# Antibody variants against a HIT domain-containing protein

The target is a HIT domain-containing protein from the Parcubacteria group.

Target sequence: MKDCIFCKIIAGEVPSEKAHHEDERIVSFPDAHPVQPGHTLVVPAKHYQWFWELPDDLANDLFKVARTLARSLKEKTGADYIQLSIVGKDVPHVHLHLIPRFTKDNPPAV

Starting antibody Fv, with heavy (HC) and light (LC) chains each numbered sequentially: VH: QVQLVQSGAEVKKPGSSVKVSCKASGGSFVRHAIHWVRQAPGQGLEWIGRIVAIYDDINYNQKFKGRATITADKSTSTAYMELSSLRSEDTAVYYCARFKYYRDSIEDYWGQGTLVTVSS VL: QIQLTQSPSSLSASVGDRVTITCSASSSISYLYWYQQKPGKAPKAWIYYTNKLQSGVPSRFSGSGSGTDYTLTISSLQPEDFATYYCQQYYNSLMTFGGGTKVEIK

Here is the predicted structure of the unmutated complex.
Amino acid sequence: MKDCIFCKIIAGEVPSEKAHHEDERIVSFPDAHPVQPGHTLVVPAKHYQWFWELPDDLANDLFKVARTLARSLKEKTGADYIQLSIVGKDVPHVHLHLIPRFTKDNPPAV
Amino acid sequence: QVQLVQSGAEVKKPGSSVKVSCKASGGSFVRHAIHWVRQAPGQGLEWIGRIVAIYDDINYNQKFKGRATITADKSTSTAYMELSSLRSEDTAVYYCARFKYYRDSIEDYWGQGTLVTVSS
Amino acid sequence: QIQLTQSPSSLSASVGDRVTITCSASSSISYLYWYQQKPGKAPKAWIYYTNKLQSGVPSRFSGSGSGTDYTLTISSLQPEDFATYYCQQYYNSLMTFGGGTKVEIK
Repeated sequence: MKDCIFCKIIAGEVPSEKAHHEDERIVSFPDAHPVQPGHTLVVPAKHYQWFWELPDDLANDLFKVARTLARSLKEKTGADYIQLSIVGKDVPHVHLHLIPRFTKDNPPAV
Repeated sequence: QVQLVQSGAEVKKPGSSVKVSCKASGGSFVRHAIHWVRQAPGQGLEWIGRIVAIYDDINYNQKFKGRATITADKSTSTAYMELSSLRSEDTAVYYCARFKYYRDSIEDYWGQGTLVTVSS
Repeated sequence: QIQLTQSPSSLSASVGDRVTITCSASSSISYLYWYQQKPGKAPKAWIYYTNKLQSGVPSRFSGSGSGTDYTLTISSLQPEDFATYYCQQYYNSLMTFGGGTKVEIK
């Protein structure tokens, strides 16, 4: 998509950190404005605006990649747990947030 | 590792067309921008255009609009550049290239180049 | 549709000389890139984001500039630096190269 910053990052046309995961359908990269050190985005390469619009196989693979990266991220950062969030308000391209969390953090209540 | 392999040299007559291919291997083809750049003998680099195959997102240098056609075949990981109404000044080495911009580096991968000679 | 004007188009210099190449953009840009090309070879990225050296580029190379005016400087020219240098910009999916500066041995 011409007006999507994530599509441009994925295409290699806009500067980004090197990917933690990269394949034909799924890319991960650090959030530009991290909530915590290690805040990582997991993103489908193809543009979908909302997570409920994802094809079933892609949605399943996104979560599989997110789980694998969450385990690695927990070890690397020493976090107590990893928060998974899908928001989508600011960038209309599906992206899963993996946020390292420590017990003393005060994330928003659900 | 990413590798771009281009089709062989061609000799063409004025007024004809040429289609140069660029086959990618060792990396994801469909989601990365593939660029076409030419260089006439003894001359500078000239950008022709680029494609992102997953979206069919194509941009051209205005100079080449109407003559250049950039396409891709996702099943073979191959990009194509076709130039029509050839003239002698179109004699050049034609490169395909992939540029990936990182915060702390650029990765640039170039094909070996394809010499296209236009002569009567 | 940004145009890049590179100067000079060629220069002759001796080993040890200080060399400065300029690149002017038709309108303001955020970053400029430099490529080195040796005869018979594809170009190689050399300087990125105006002033940052690619891995393996000797520290005698530097880049500077902002807005429309940019420079590449070689503080003490070495035999392996004789090549053609191109400036380049990439904005809004449109790419432009400068005309090139051929650096030749005197």

All structures and binding effects here come from computation rather than measurement.

## HC Y102R with LC Y90L

What happens when HC Y102R and LC Y90L replace a tyrosine in CDR-H3 and another in CDR-L3?

Result: Predicted affinity is lower, so the starting design remains the current lead. HC Y102 rests against target E17 and K18, while LC Y90 contacts and hydrogen-bonds to target E13. Leucine cannot make that side-chain bond, and arginine may be unwelcome beside K18. The variant has no reliable modelled pose, and either change could be responsible.

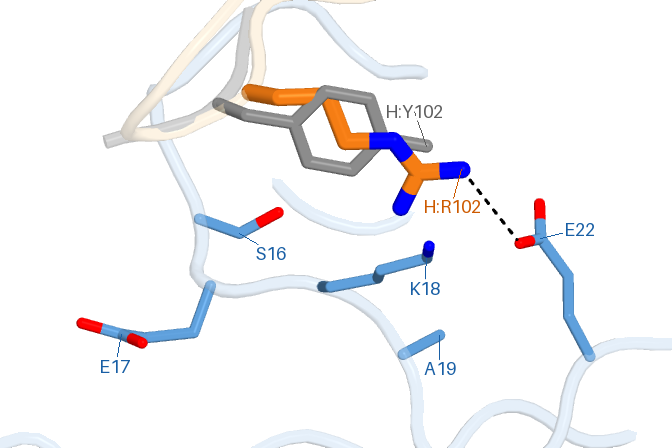
HC Y102R near target S16, E17, K18, A19 and E22, with the old side chain gray, the new one orange and target residues blue. Each close-up shows one of several predicted models, with close polar atoms joined by dashes; the description keeps to bonds found in a majority of the models.

## HC H32L/Y102R

How does the same arginine fare alongside a CDR-H1 leucine, in HC H32L/Y102R?

Result: The pair lowers predicted affinity and is dropped. Leucine cannot supply the hydrogen bond from HC H32 to target E22, and the ring lying against target E17 and K18 is gone again. Sharing HC Y102R with the previous variant makes that change a suspect, but the binding pose is too uncertain to confirm it.

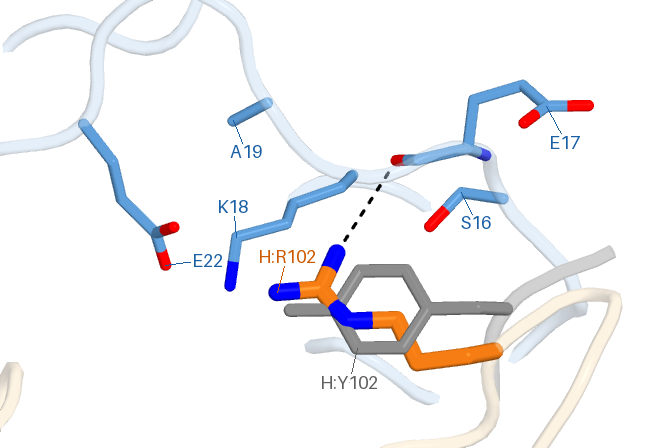
HC Y102R beside target S16, E17, K18, A19 and E22.

## HC K100N

What follows when HC K100N makes a CDR-H3 side chain shorter and neutral?

Result: Predicted affinity is about the same, and the current lead keeps lysine. HC K100 contacts target G12 and forms a salt bridge with E22, whereas asparagine only grazes G12. Also lost are the hydrogen bonds from HC S28 to target E24 and HC A33 to target A11, and the packing of HC Y101 against target P15. The contacts do not explain why these losses cost so little.

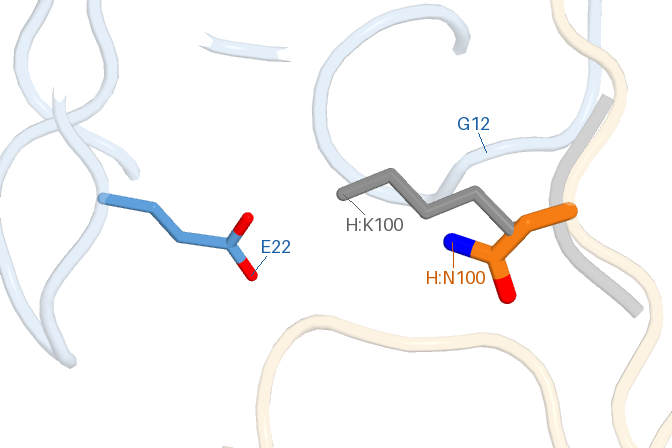
HC K100N with target G12 and E22.

## HC Y102N/R103V

HC Y102N/R103V shrinks two neighbouring CDR-H3 side chains. What is the effect?

Result: The variant has lower predicted affinity and is set aside. HC R103 forms a salt bridge with target E17 and a backbone hydrogen bond with S16. Valine has no charge to offer, and asparagine has less surface than tyrosine to cover target E17 and K18. Either loss could matter, though no dependable pose is available.

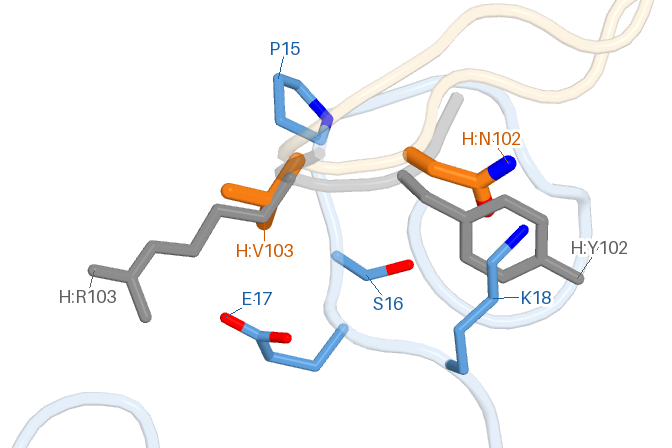
HC Y102N/R103V with target P15, S16, E17 and K18.

## HC V30N/A33E

How does CDR-H1 respond to the more polar side chains of HC V30N/A33E?

Result: Predicted affinity comes out lower, and neither change is kept. HC V30 only brushes target E24, but HC A33 makes a backbone hydrogen bond with target A11 and sits against E13. Glutamate there could crowd the backbone and repel E13. That remains an inference, since the changes come together and the variant cannot be placed reliably.

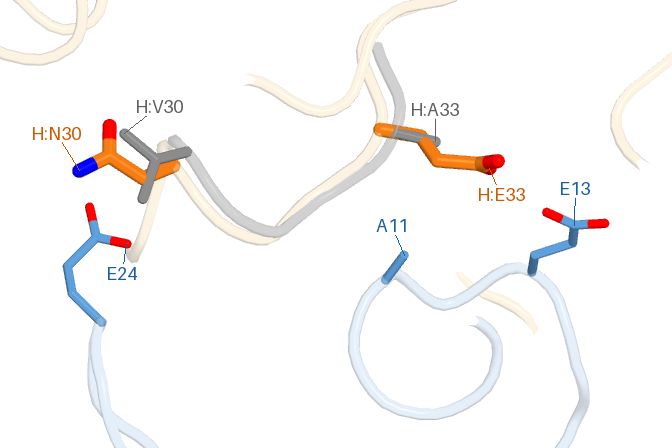
HC V30N/A33E with target A11, E13 and E24.

## HC F99I/R103K

What does HC F99I/R103K do by exchanging one hydrophobic and one basic CDR-H3 residue for others of their kind?

Result: Predicted affinity is higher, making this the current lead. HC F99 lightly touches target A11 and G12, and isoleucine grazes only G12. HC K103 keeps the backbone bond to target S16 and lies along P15, S16 and E17, though without arginine's salt bridge in this model.

Elsewhere, the HC F29 backbone replaces HC S28 in bonding to target E24, and LC N92 gains a hydrogen bond to target K8. HC I54 gains packing against target A45, while HC Y101 loses it against P15. The benefit may come from this resettling, and neither change can take sole credit.

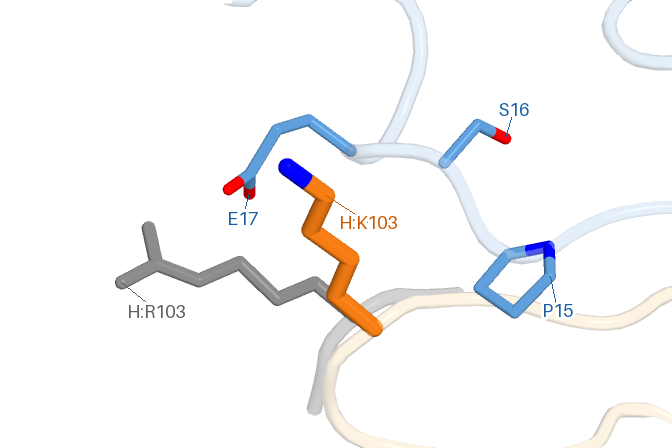
HC R103K with target P15, S16 and E17.

## HC Y101S

What happens when HC Y101S trades a CDR-H3 tyrosine for a small polar residue?

Result: Predicted affinity is far lower, so tyrosine stays. HC Y101 makes backbone hydrogen bonds with target G12 and S16 and presses against E13. Serine has the same backbone groups, yet the variant finds no convincing pose. The ring probably supplies packing that holds this backbone in position.

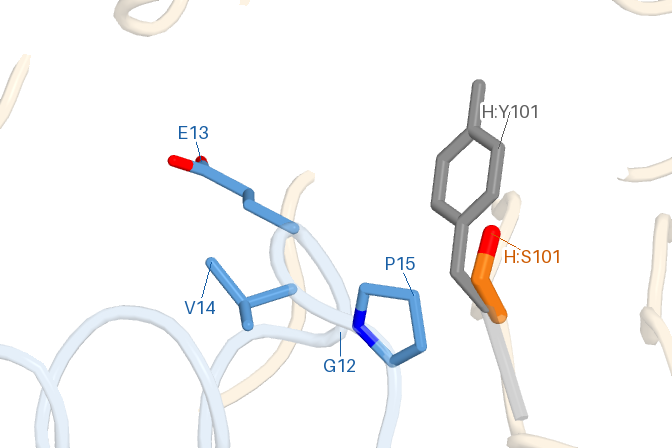
HC Y101S with target G12, E13, V14 and P15.

## HC H32L

How does HC H32L behave as a single change?

Result: It gives higher predicted affinity and joins the current lead. By this stage HC H32 only skims target I10, A11 and E22. Leucine settles against A11, plausibly a good match for that nonpolar methyl group. The HC V30 backbone gains a hydrogen bond to target E24, and HC D57 exchanges an unfavorable approach to target E13 for a salt bridge with K2. HC Y102 loses packing against target E17. The outcome suggests that HC Y102R burdened the earlier pair, although the background differs.

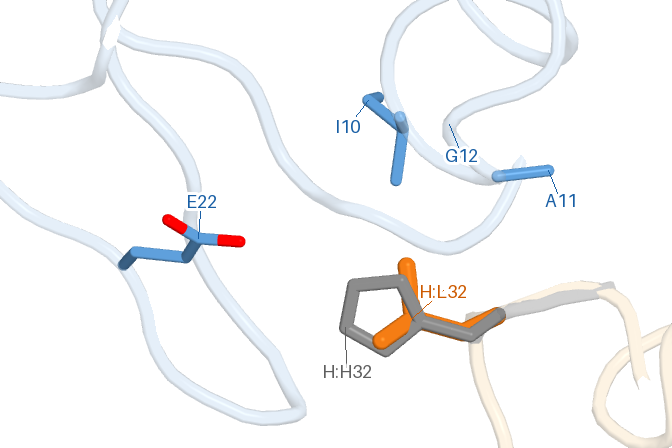
HC H32L with target I10, A11, G12 and E22.

## LC S30N

What does LC S30N do by placing an amide in CDR-L1?

Result: Predicted affinity is essentially unchanged, and serine is retained. Neither residue makes a lasting contact with the target, which probably explains the indifference.

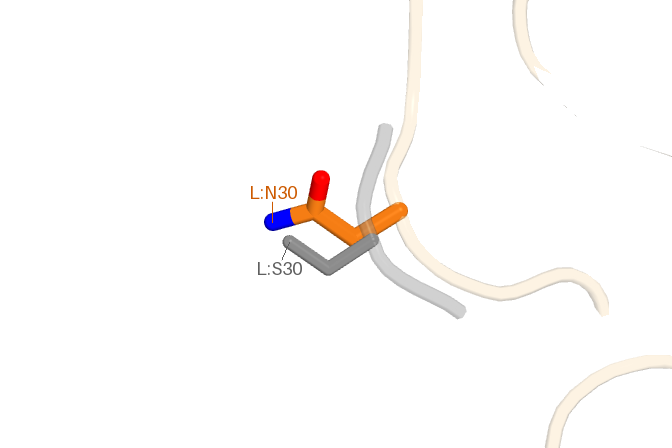
LC S30N, with no target residue close enough to draw.

## LC Y31I

Next door, LC Y31I replaces a ring with a branched aliphatic side chain. What follows?

Result: With higher predicted affinity, this variant becomes the current lead. Tyrosine has no stable target contact, while isoleucine just reaches target P15. HC Y101 also regains packing against P15, as HC K103 loses it against target E17. A snugger nonpolar fit around the proline may be the reason, since the direct contact is slight.

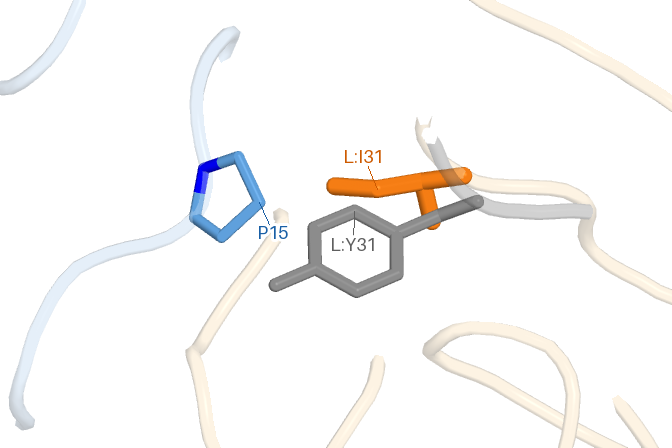
LC Y31I with target P15.

## HC L32F

What is the effect of a larger hydrophobic residue in CDR-H1, through HC L32F?

Result: Predicted affinity is lower, and leucine stays. Phenylalanine still contacts target A11, but target E24 loses its packing with HC S28 and its hydrogen bonds to the HC F29 and V30 backbones. The ring may displace that stretch of loop. Leucine's advantage over both histidine and phenylalanine suggests that shape matters alongside hydrophobicity.

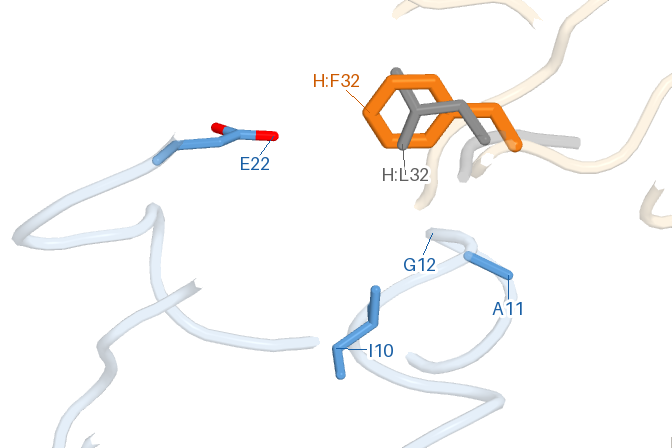
HC L32F with target I10, A11, G12 and E22.

## HC Y102R

What does HC Y102R do without a partner change?

Result: Alone, it leaves predicted affinity far lower and is rejected. Tyrosine lies against target E17 and K18, whereas arginine makes only glancing contacts with P15 through A19 and with E22. HC S28 also loses packing against target E24, and LC N92 loses its bond to target K8. Despite the nearby glutamates, this position seems to need a ring's surface more than a positive charge.

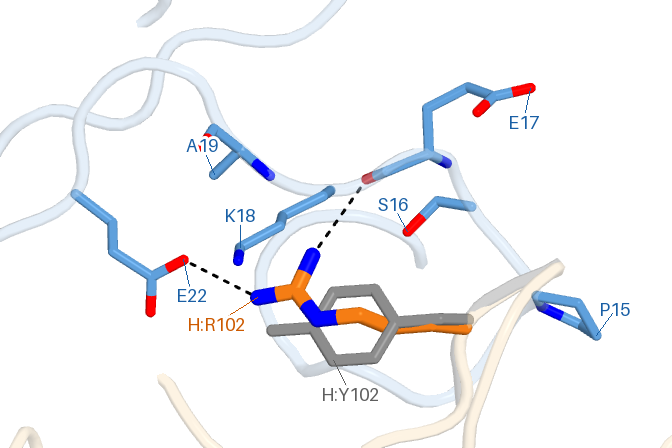
HC Y102R with target P15, S16, E17, K18, A19 and E22.

## HC S28Y/K100R

How does HC S28Y/K100R fare, enlarging one residue in CDR-H1 and one in CDR-H3?

Result: Predicted affinity is higher, and both changes enter the current lead. HC S28 rests only against target E24, while tyrosine spreads across E22, D23 and E24. HC R100 preserves lysine's salt bridge with target E22, and HC D104 gains one with target K18. The broader tyrosine contact is a plausible contributor, but its effect is not isolated.

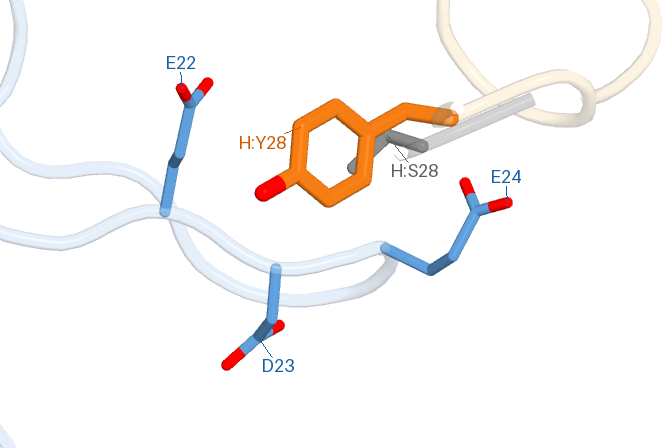
HC S28Y with target E22, D23 and E24.

## LC Y33V

What happens when LC Y33V removes another CDR-L1 ring?

Result: Predicted affinity holds about level, so the current lead stands. Tyrosine grazes target P15, and valine has no consistent contact. Packing improves between LC I31 and target P15 and between HC K103 and target E17, but the HC D104 salt bridge to target K18 disappears. These shifts may cancel out.

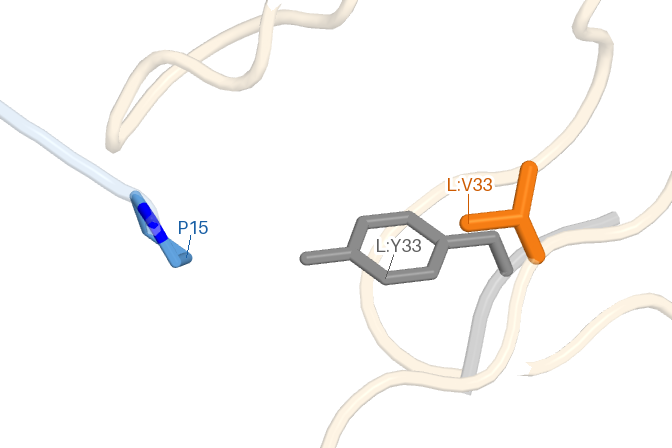
LC Y33V with target P15.

## HC R31E

HC R31E reverses a charge in CDR-H1. How does the design respond?

Result: The reversal gives far lower predicted affinity and is discarded. HC R31 forms a salt bridge with target E22, hydrogen-bonds to the I10 and D23 backbones, and nestles against I10, E24, V27 and A45. Glutamate cannot donate those bonds and would probably be repelled by this acidic patch. No trustworthy pose emerges for the variant.

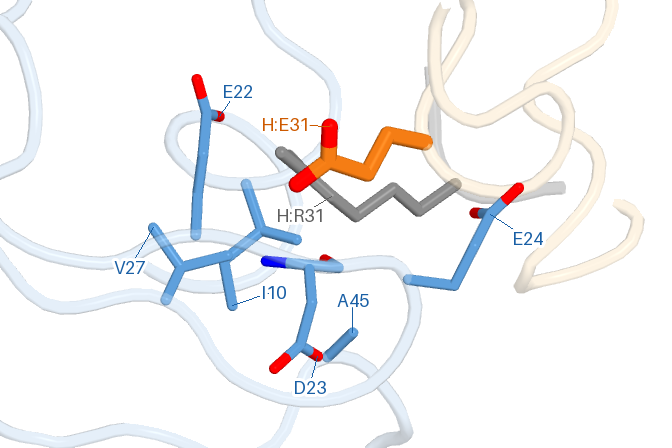
HC R31E laid onto the earlier design's pose, with target I10, E22, D23, E24, V27 and A45.

## HC Y28S/K103R

What follows when HC Y28S/K103R restores two starting residues?

Result: Predicted affinity is lower, so neither reversion is adopted. Serine only brushes target D23 and E24, where tyrosine covers E22 through E24. At HC 103, both lysine and arginine now contact target P15 and S16, bond to the S16 backbone and form a salt bridge with E17. HC Y102 gains packing against target E17. Losing HC Y28 therefore looks the likelier cause, although the pair cannot prove it.

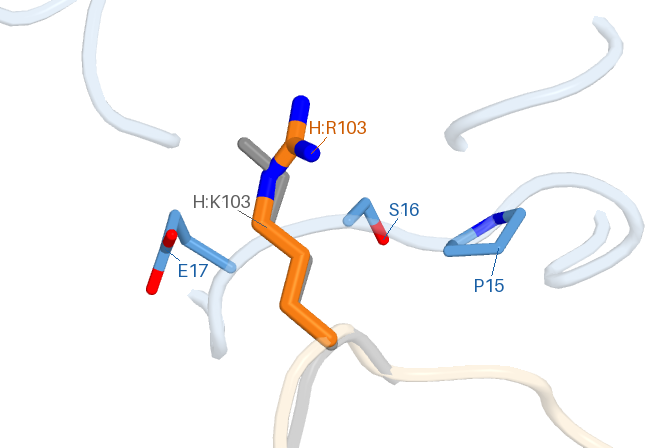
HC K103R with target P15, S16 and E17.

## The final design

The best design carries HC S28Y/H32L/F99I/K100R/R103K and LC Y31I. Its predicted affinity is far higher than that of the starting antibody, and its interface is modelled with confidence.

Final sequence: VH: QVQLVQSGAEVKKPGSSVKVSCKASGGYFVRLAIHWVRQAPGQGLEWIGRIVAIYDDINYNQKFKGRATITADKSTSTAYMELSSLRSEDTAVYYCARIRYYKDSIEDYWGQGTLVTVSS VL: QIQLTQSPSSLSASVGDRVTITCSASSSISILYWYQQKPGKAPKAWIYYTNKLQSGVPSRFSGSGSGTDYTLTISSLQPEDFATYYCQQYYNSLMTFGGGTKVEIK

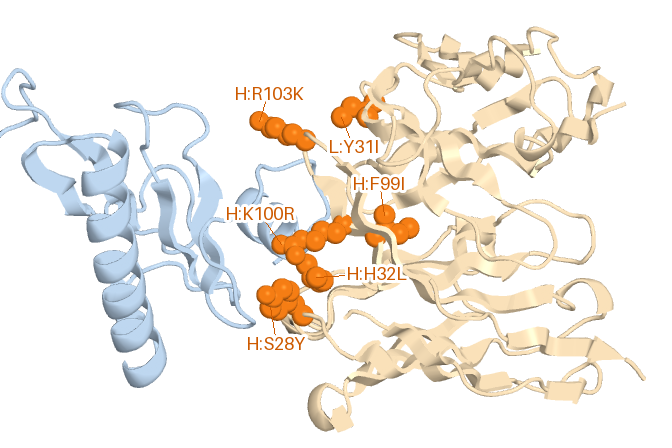
The final complex, with the target pale blue, the binder pale orange and side chains that differ from the start as orange spheres.

## What this target wants from a binder

At the acidic target loop from E22 to E24, the predictions favor arginine at HC 31 for charge pairing and hydrogen bonding. They also favor leucine at HC 32, which meets target A11 while allowing the CDR-H1 backbone to bond to E24. HC Y28 and R100 are favored as a pair, although a charge at HC 100 appears dispensable in the starting design.

Along target G12 to K18, the models prefer tyrosines at HC 101 and 102, a long basic residue at HC 103, and an aliphatic residue at LC 31 near target P15. Backbone bonds to target A11, G12 and S16 align the loops, while HC R50 and LC Y90 engage target E13.

The predictions argue against an acid at HC 31, phenylalanine at HC 32, serine at HC 101 and arginine at HC 102. Less certainly, because they appear only in pairs, glutamate at HC 33 and leucine at LC 90 are also disfavored.